User: The target is a phenylacetate degradation protein from Aneurinibacillus: MLSETETHRRYREQITRYVSRDPYARHLGIRLVELGEGTAVAEVDVREEMLNAHGTTHGAVIFALADFAFAAACNSYGRPCVALSMNVQYMAPSGKGARLRAVATEKKKTARAGFYQIEVEHDGESIALLDAVAYRKSGFFLEEIGQNAANEE
The starting design is a 90-residue minibinder: GSEEEREARRLLEEVKELLQEARAEFERAKRNGLSNPEWIKMHLDVAEDLLDMMESALAKGDGDDAEDIIELAERIIEQLRSIIRILRRN

Backbone model:
């Protein structure tokens, strides 16, 4: 039976490809910069159509970036995770042409639960802070992980 | 322990009480035709797992998790109160 650390290490590339297929993230131009054990970094460049009526970055774009980073981080062990709650505190504005960076970090993990913090930054300053709770489902979203775990028994 | 550890223990007792209440309301609401019982169940199961983990951490008495436990417990309390409110509408 592979540990979660060993599963991540052995299948990091395949997990990265799987989570990067997120069609909504791709539509928005969100890219995965880094994937670690319970951690992820994602980025997006703010375009004009991403602005609110006041001309600043729409809070929904900031939330979508953070959500993608969170999803990548909680799925980083190959287990499917479902977001149950997310809380956002918006701290500062940004605008067209900004490169936003979201860093998701696992704070706690159990058999069925994950608790994550996500910080969204622009130019090294925090513009939003989020926390998130995930339900961790049994099994693996990549068939080869399940097959190899069984074979190594 | 420390002041943070005492606060964490108080919050975990509240989580426990709210979780018991939420499970009772969940069973009543299911009998009354609750929509999407699977999603409510996931919330309750996660709250239970996190409560058990936090209780174990405090029982070890090292205390270096107390502030994180306070933060997580407060989040769970908010979620459970909201769940109870929604369940009581049914």
């Amino acid at each position: 039976m592979l540990s979660e650390t060993e599963t991540h290490r052995r299948y990091r590339e395949q997990i990265t490809r799987y989570v990067s297929r997120d069609p909504y993230a791709r539509h928005l131009g969100i890219r995965l910069v880094e994937l670690g054990e319970g951690t992820a970094v994602a980025e997006v460049d703010v375009r004009e159509e991403m602005l609110n009526a006041h001309g600043t970055t729409h809070g929904a774009v900031i939330f979508a970036l953070a959500d993608f980073a969170f999803a990548a981080a909680c799925n980083s062990y190959g287990r499917p995770c479902v977001a149950l709650s997310m809380n956002v505190q918006y701290m500062a504005p940004s605008g067209k042409g900004a490169r936003l960076r979201a860093v998701a970090t696992e704070k706690k993990k159990t058999a069925r639960a994950g608790f994550y913090q996500i910080e969204v930054e622009h130019d090294g300053e925090s513009i939003a802070l989020l926390d998130a709770v995930a339900y961790r489902k049994s099994g693996f979203f990549l068939e080869e992980i399940g097959q190899n775990a069984a074979n190594e028994e | 322990g420390s002041e943070e550890e005492r606060e964490a223990r108080r919050l975990l007792e509240e989580v426990k009480e709210l979780l018991q209440e939420a499970r009772a309301e969940f069973e009543r609401a299911k009998r009354n035709g609750l929509s999407n019982p699977e999603w409510i169940k996931m919330h309750l199961d996660v709250a239970e797992d996190l409560l058990d983990m936090m209780e174990s951490a405090l029982a070890k008495g090292d205390g270096d998790d107390a502030e994180d436990i306070i933060e997580l417990a407060e989040r769970i309390i908010e979620q459970l109160r909201s769940i109870i409110r929604i369940l009581r509408r049914n």
Where do they meet?

Expert: The binder's second and third helices lie across the target's strands and an adjoining loop. The target offers a hydrophobic surface, including Val82, Leu84, Ala113, Phe115 and Tyr135, alongside charged Lys108, Arg112 and Asp131. All structures and effects on binding here come from computational prediction, not measurement.

User: Binder Trp39, in helix 2, rests on target Val82 and Leu84, and Leu72, in helix 3, on target Phe115. Does W39Y with L72Y improve binding?

Expert: Yes, an improvement is predicted, making this the best design so far. Tyr39 keeps the same partners, while Tyr72 reaches target Lys108 as well as Phe115. The larger ring at 72 may cover more surface, though neither swap can be credited alone.

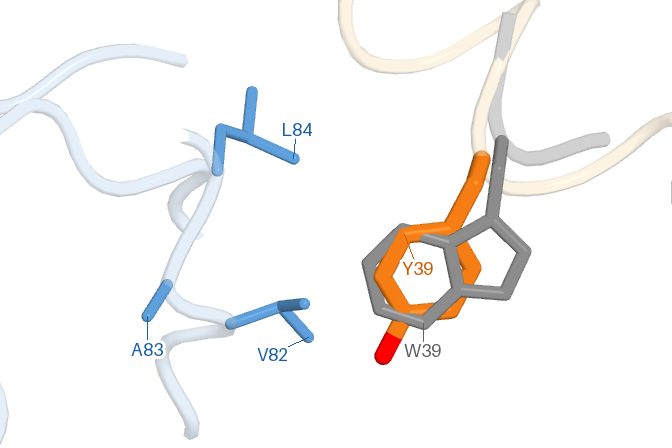
W39Y beside target Val82 and Leu84, with the old side chain gray, the new one orange and target residues blue. These views use one predicted model apiece and draw its polar contacts as dashes; the text counts only contacts that most of the models share.

User: Binder Tyr39 now sits on target Val82 and Leu84. True or false: Y39F weakens binding.

Expert: False; predicted binding barely shifts, and Tyr39 stays. Phenylalanine touches the same residues, suggesting that the ring matters more than the hydroxyl.

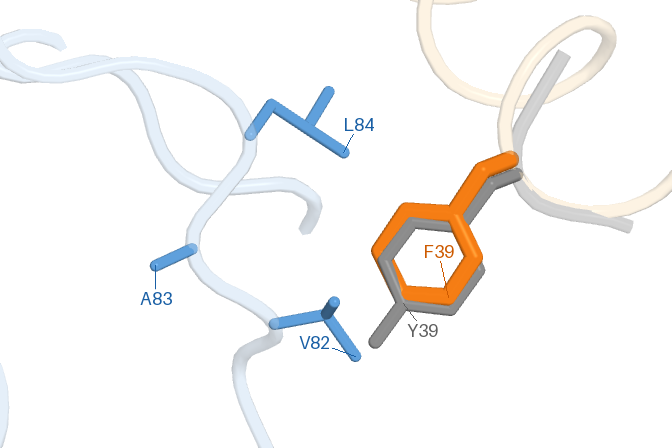
Y39F beside target Val82 and Leu84.

User: Binder Asp49, in helix 2, hydrogen-bonds to target Thr110 and the Arg112 backbone, and forms a salt bridge with Arg112. Glu71, in helix 3, lies near target Asp131. With D49K and E71D, which way would binding move?

Expert: Sharply downward, the prediction says. No reliable bound arrangement emerges, so the new contacts are unknown. A lysine facing target Arg112 plausibly turns attraction into repulsion, though E71D may contribute.

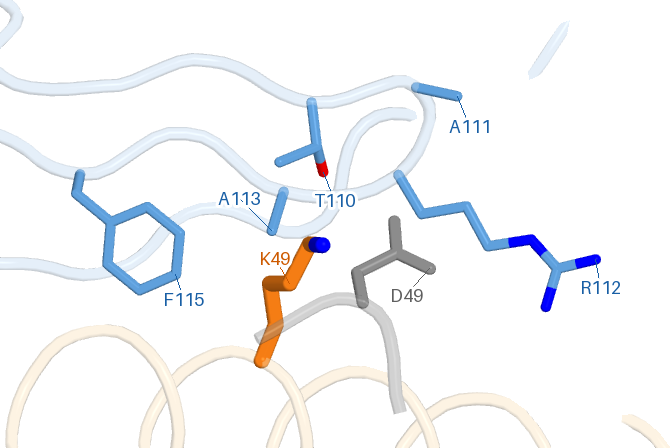
D49K at target Thr110, Ala111 and Arg112.

User: Binder Tyr72 touches target Lys108 and Phe115, and Arg75, on the same helix, pairs with target Asp131. Would Y72F with R75N bind less well than the best design so far?

Expert: Yes, less well, as modelled. Neither new residue holds a steady contact with the target. Losing the ring's packing, the salt bridge or both could explain it.

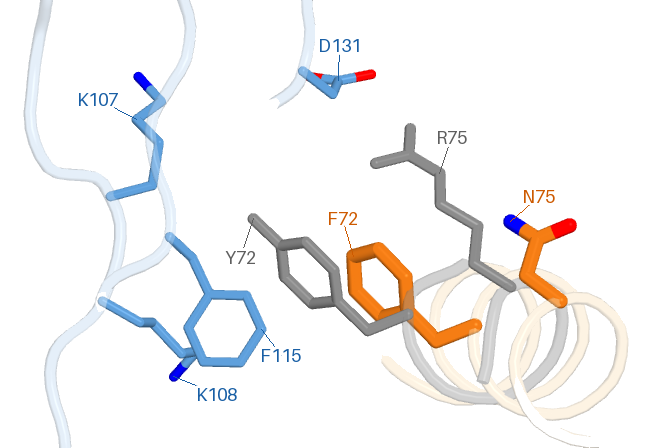
Y72F and R75N near target Lys108, Phe115 and Asp131.

User: Binder Val46, in helix 2, nestles against target Leu84, Ala113 and Tyr135. Does V46I push affinity up or down?

Expert: Down, by a large predicted margin. Isoleucine keeps those partners and adds target Val133, but binder Asp49 loses its hydrogen bonds to the loop. The extra bulk seems to shift the helix at the expense of those bonds.

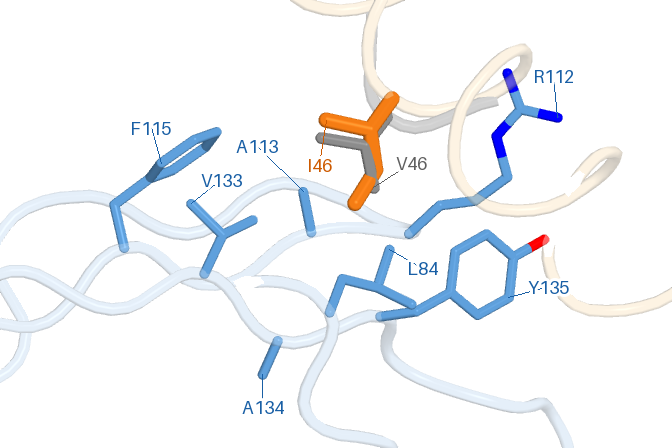
V46I among target Leu84, Ala113, Val133 and Tyr135.

User: Binder Met42, in helix 2, lies over target Val82, Leu84 and Tyr135, while Arg75 pairs with target Asp131. Which way does affinity move with M42L and R75N?

Expert: Steeply downward in the prediction, with no dependable placement of the binder. Branched leucine may fit less well than flexible methionine, and asparagine cannot form the salt bridge, but their effects cannot be separated.

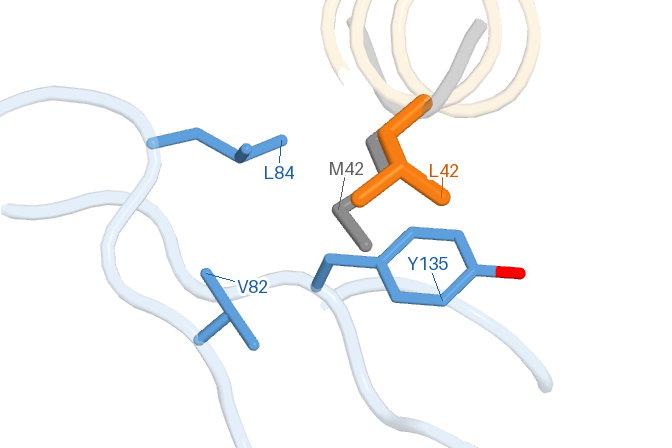
M42L beside target Val82, Leu84 and Tyr135.

User: Binder Glu38, in helix 2, only grazes target Lys137. Is E38R an improvement?

Expert: No, a predicted regression. Arg38 puts a positive charge near that lysine, and binder Val46 loses contact with target Tyr135. Repulsion probably matters even at the interface's edge.

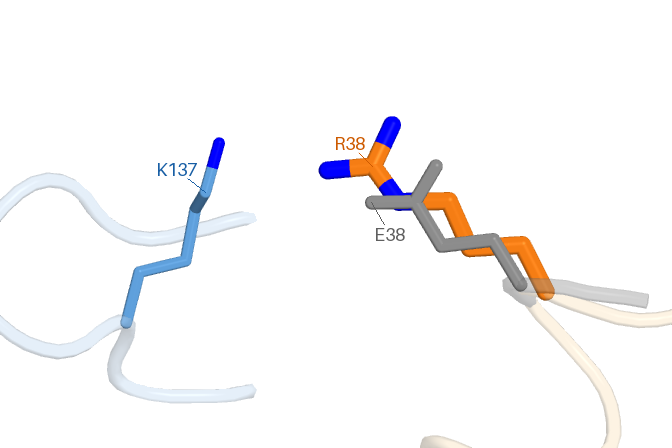
E38R near target Lys137.

User: Binder Glu48, in helix 2, forms a salt bridge with target Arg112. True or false: E48R weakens binding.

Expert: True, it is predicted to weaken. Arg48 makes only glancing contact with Arg112. The likely cost is replacing an attractive charge with a repulsive one.

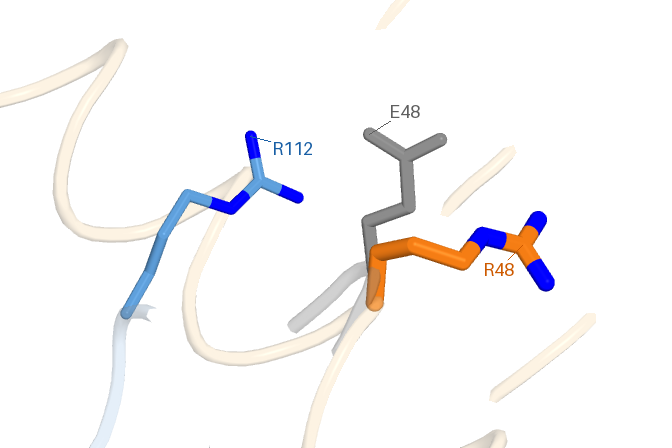
E48R near target Arg112.

User: Binder Glu48 and Arg75 pair with target Arg112 and Asp131, respectively. If the best design so far acquires E48M and R75K, where would binding go?

Expert: Probably nowhere; the prediction stays flat, and neither swap is kept. Met48 hardly reaches Arg112, while Lys75 preserves the bridge to Asp131. Unless the swaps offset each other, position 48 tolerates a neutral residue better than a positive one.

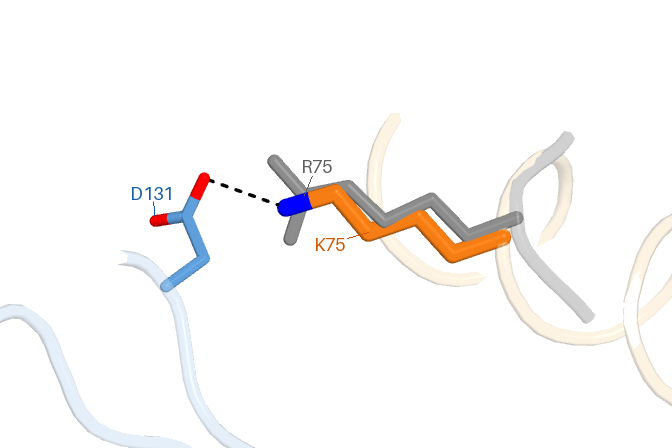
R75K beside target Asp131.

User: Binder Asp45, in helix 2, touches target Tyr135 and forms a salt bridge with target Arg112. Would D45A bind less well?

Expert: No, it is predicted to bind better, and becomes the best design so far. Ala45 touches both residues without the bridge. Alanine favors helices and avoids the cost of partly burying a charge, which may outweigh the loss while binder Glu48 and Asp49 still engage the arginine.

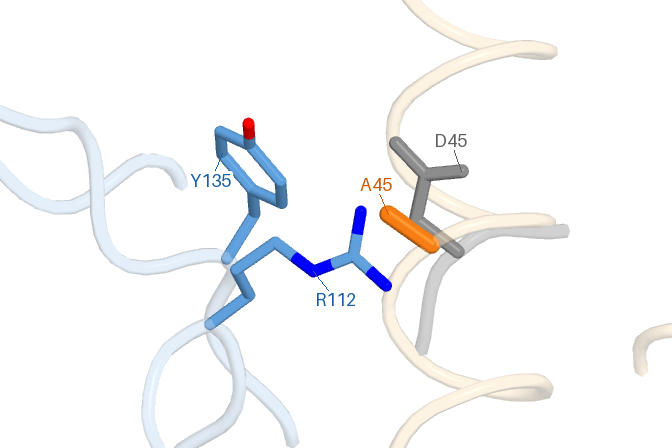
D45A beside target Arg112 and Tyr135.

User: Binder Asp49 holds target Thr110 and Arg112, while Arg75 pairs with target Asp131 and touches Val133. Do D49N and R75E push affinity up or down?

Expert: Far down, as computed, and the binder's position becomes uncertain. Asparagine removes the charge facing Arg112, and glutamate would set a negative charge against Asp131. Either could be responsible.

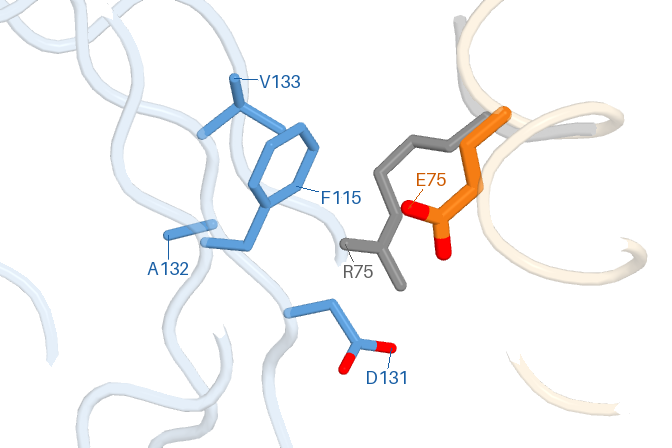
R75E near target Asp131 and Val133, with the variant overlaid on the earlier design's pose.

User: Binder Gln79, in helix 3, hydrogen-bonds to target Ser85. Which direction does affinity take with Q79S?

Expert: Upward in the prediction, so this is now the best design so far. Ser79 only brushes Ser85, so the contacts do not explain the gain. A short side chain may simply be easier to accommodate.

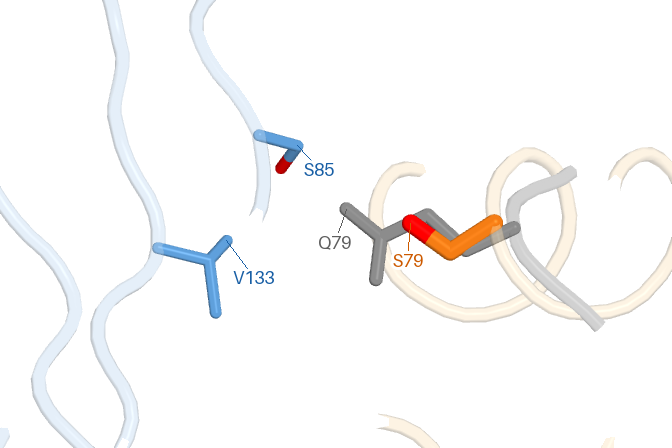
Q79S near target Ser85 and Val133.

User: Binder Glu48 and Asp49 both pair with target Arg112, and Asp49 also hydrogen-bonds to the loop. Does E48Y with D49E improve binding?

Expert: No, a regression is expected. Tyr48 finds no lasting partner. Glu49 hydrogen-bonds to target Thr110 and the backbone of Ala111 and Arg112, but the salt bridges are gone, and binder Tyr39 and Ala45 lose packing. The longer acid may displace the helix, though E48Y could share the blame.

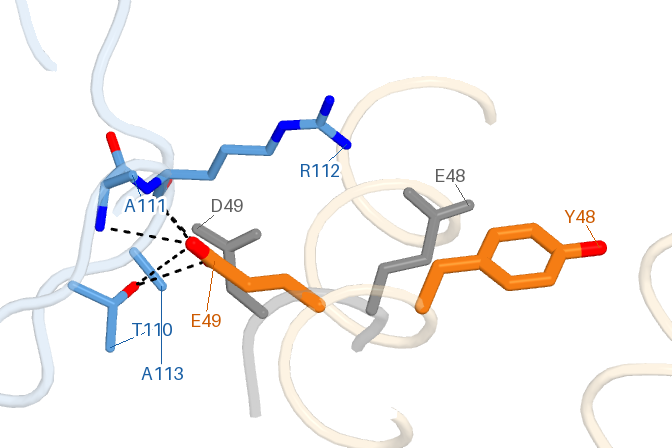
E48Y and D49E at target Thr110, Ala111 and Arg112.

User: Binder Asp68, in helix 3, has no consistent target contact. True or false: D68L weakens binding.

Expert: False; modelled binding hardly changes, and Asp68 stays. Leucine leans on target Lys107, but that peripheral contact apparently adds little.

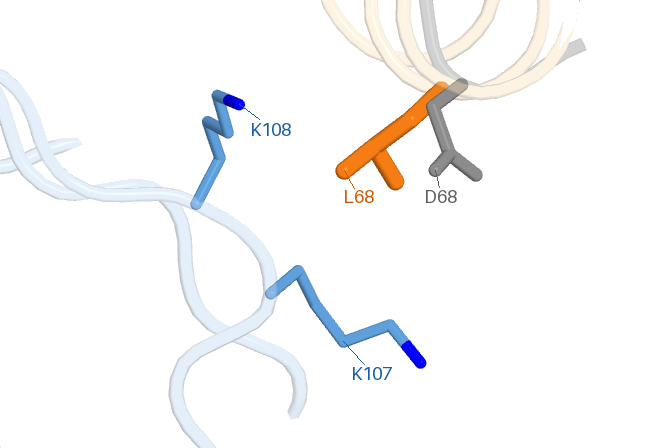
D68L near target Lys107 and Lys108.

User: Binder Glu48 still pairs with target Arg112, and Asp49 engages both it and Thr110. Where would binding move with E48I and D49N?

Expert: Far downward, by the prediction, leaving no trustworthy picture of the complex. Both acids facing Arg112 are gone. Since a neutral residue at 48 was tolerated earlier, D49N is the likelier cause, although binder Asp45 was still present then.

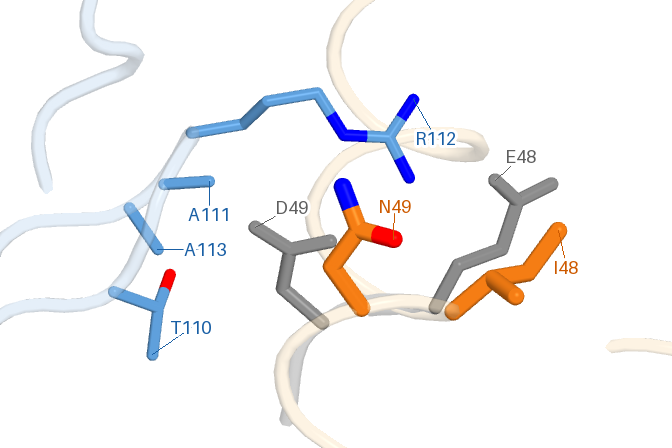
E48I and D49N near target Thr110 and Arg112, with the variant overlaid on the earlier design's pose.

User: Binder Ser79 lightly touches target Ser85. Would S79K bind less well than the best design so far?

Expert: Yes, weaker binding is predicted. Lysine also just skims Ser85, while binder Tyr72 loses packing against target Lys107, and binder Ile76 against target Phe115. A long side chain here may unsettle helix 3, consistent with serine outperforming glutamine.

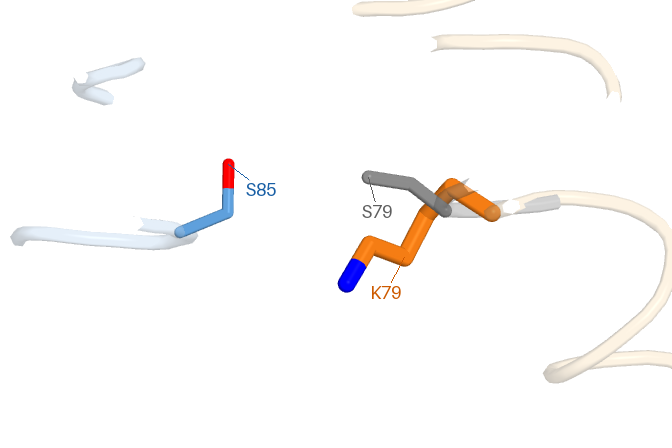
S79K near target Ser85.

User: Binder Ile69 and Glu71, in helix 3, currently have no stable target contacts. Do I69M and E71R push affinity up or down?

Expert: Up, as predicted, giving a new best design so far. Arg71 forms a salt bridge with target Asp131, while Met69 has no steady partner. The new charge pair is the likelier reason, though I69M could help indirectly.

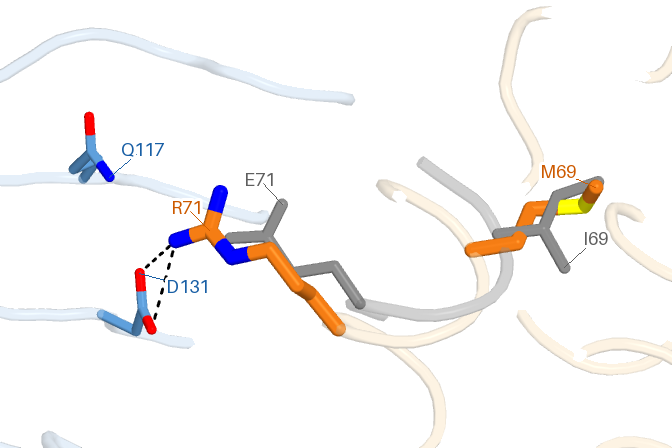
I69M and E71R with target Gln117 and Asp131.

User: Binder Arg75 also pairs with target Asp131. Which way does affinity move with R75M?

Expert: Nowhere; predicted affinity stays put, and Arg75 remains. Methionine lies against target Ser85, Asp131 and Val133, while several other contacts rearrange. That packing may offset the lost bridge, especially with binder Arg71 still pairing with Asp131.

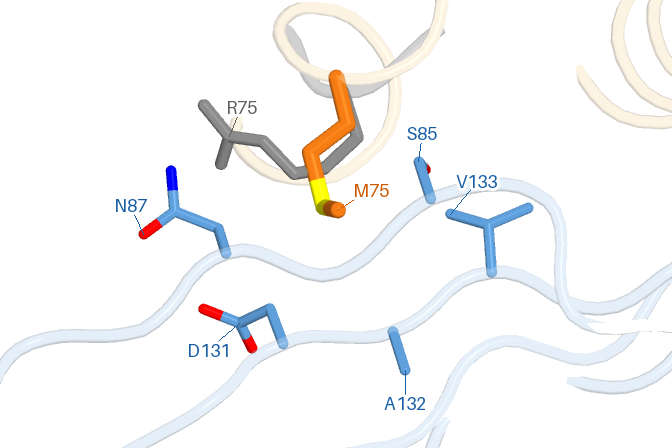
R75M among target Ser85, Asp131 and Val133.

User: Which design is best overall?

Expert: The one carrying W39Y, D45A, I69M, E71R, L72Y and Q79S, which is predicted to bind far better than the start: GSEEEREARRLLEEVKELLQEARAEFERAKRNGLSNPEYIKMHLAVAEDLLDMMESALAKGDGDDAEDMIRYAERIIESLRSIIRILRRN

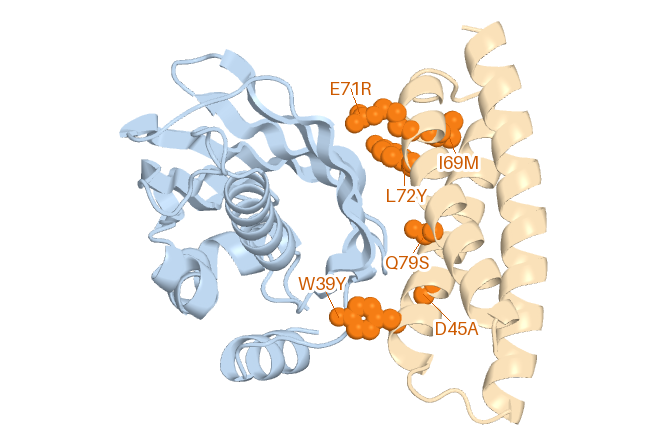
The final complex, with the target pale blue, the binder pale orange and side chains that differ from the start as orange spheres.

User: What does this target want from a binder?

Expert: On helix 2, the predictions favor an aromatic ring at 39 and methionine at 42 over target Val82 and Leu84, with His43 also against Leu84. They prefer small alanine at 45 and compact valine at 46 beside target Tyr135. Binder Asp49 appears to anchor the loop at target Thr110 and Arg112: every design replacing it fares worse, though each carries another swap too.

On helix 3, they favor tyrosine at 72 against target Lys107, Lys108 and Phe115, with binder Ile76 also on Phe115. They also favor a small residue at 79 and positive charge facing target Asp131, from 71 or 75.

They argue against extra bulk at 46, positive charge at 38 or 48, lysine at 79, and changing the length or charge of Asp49.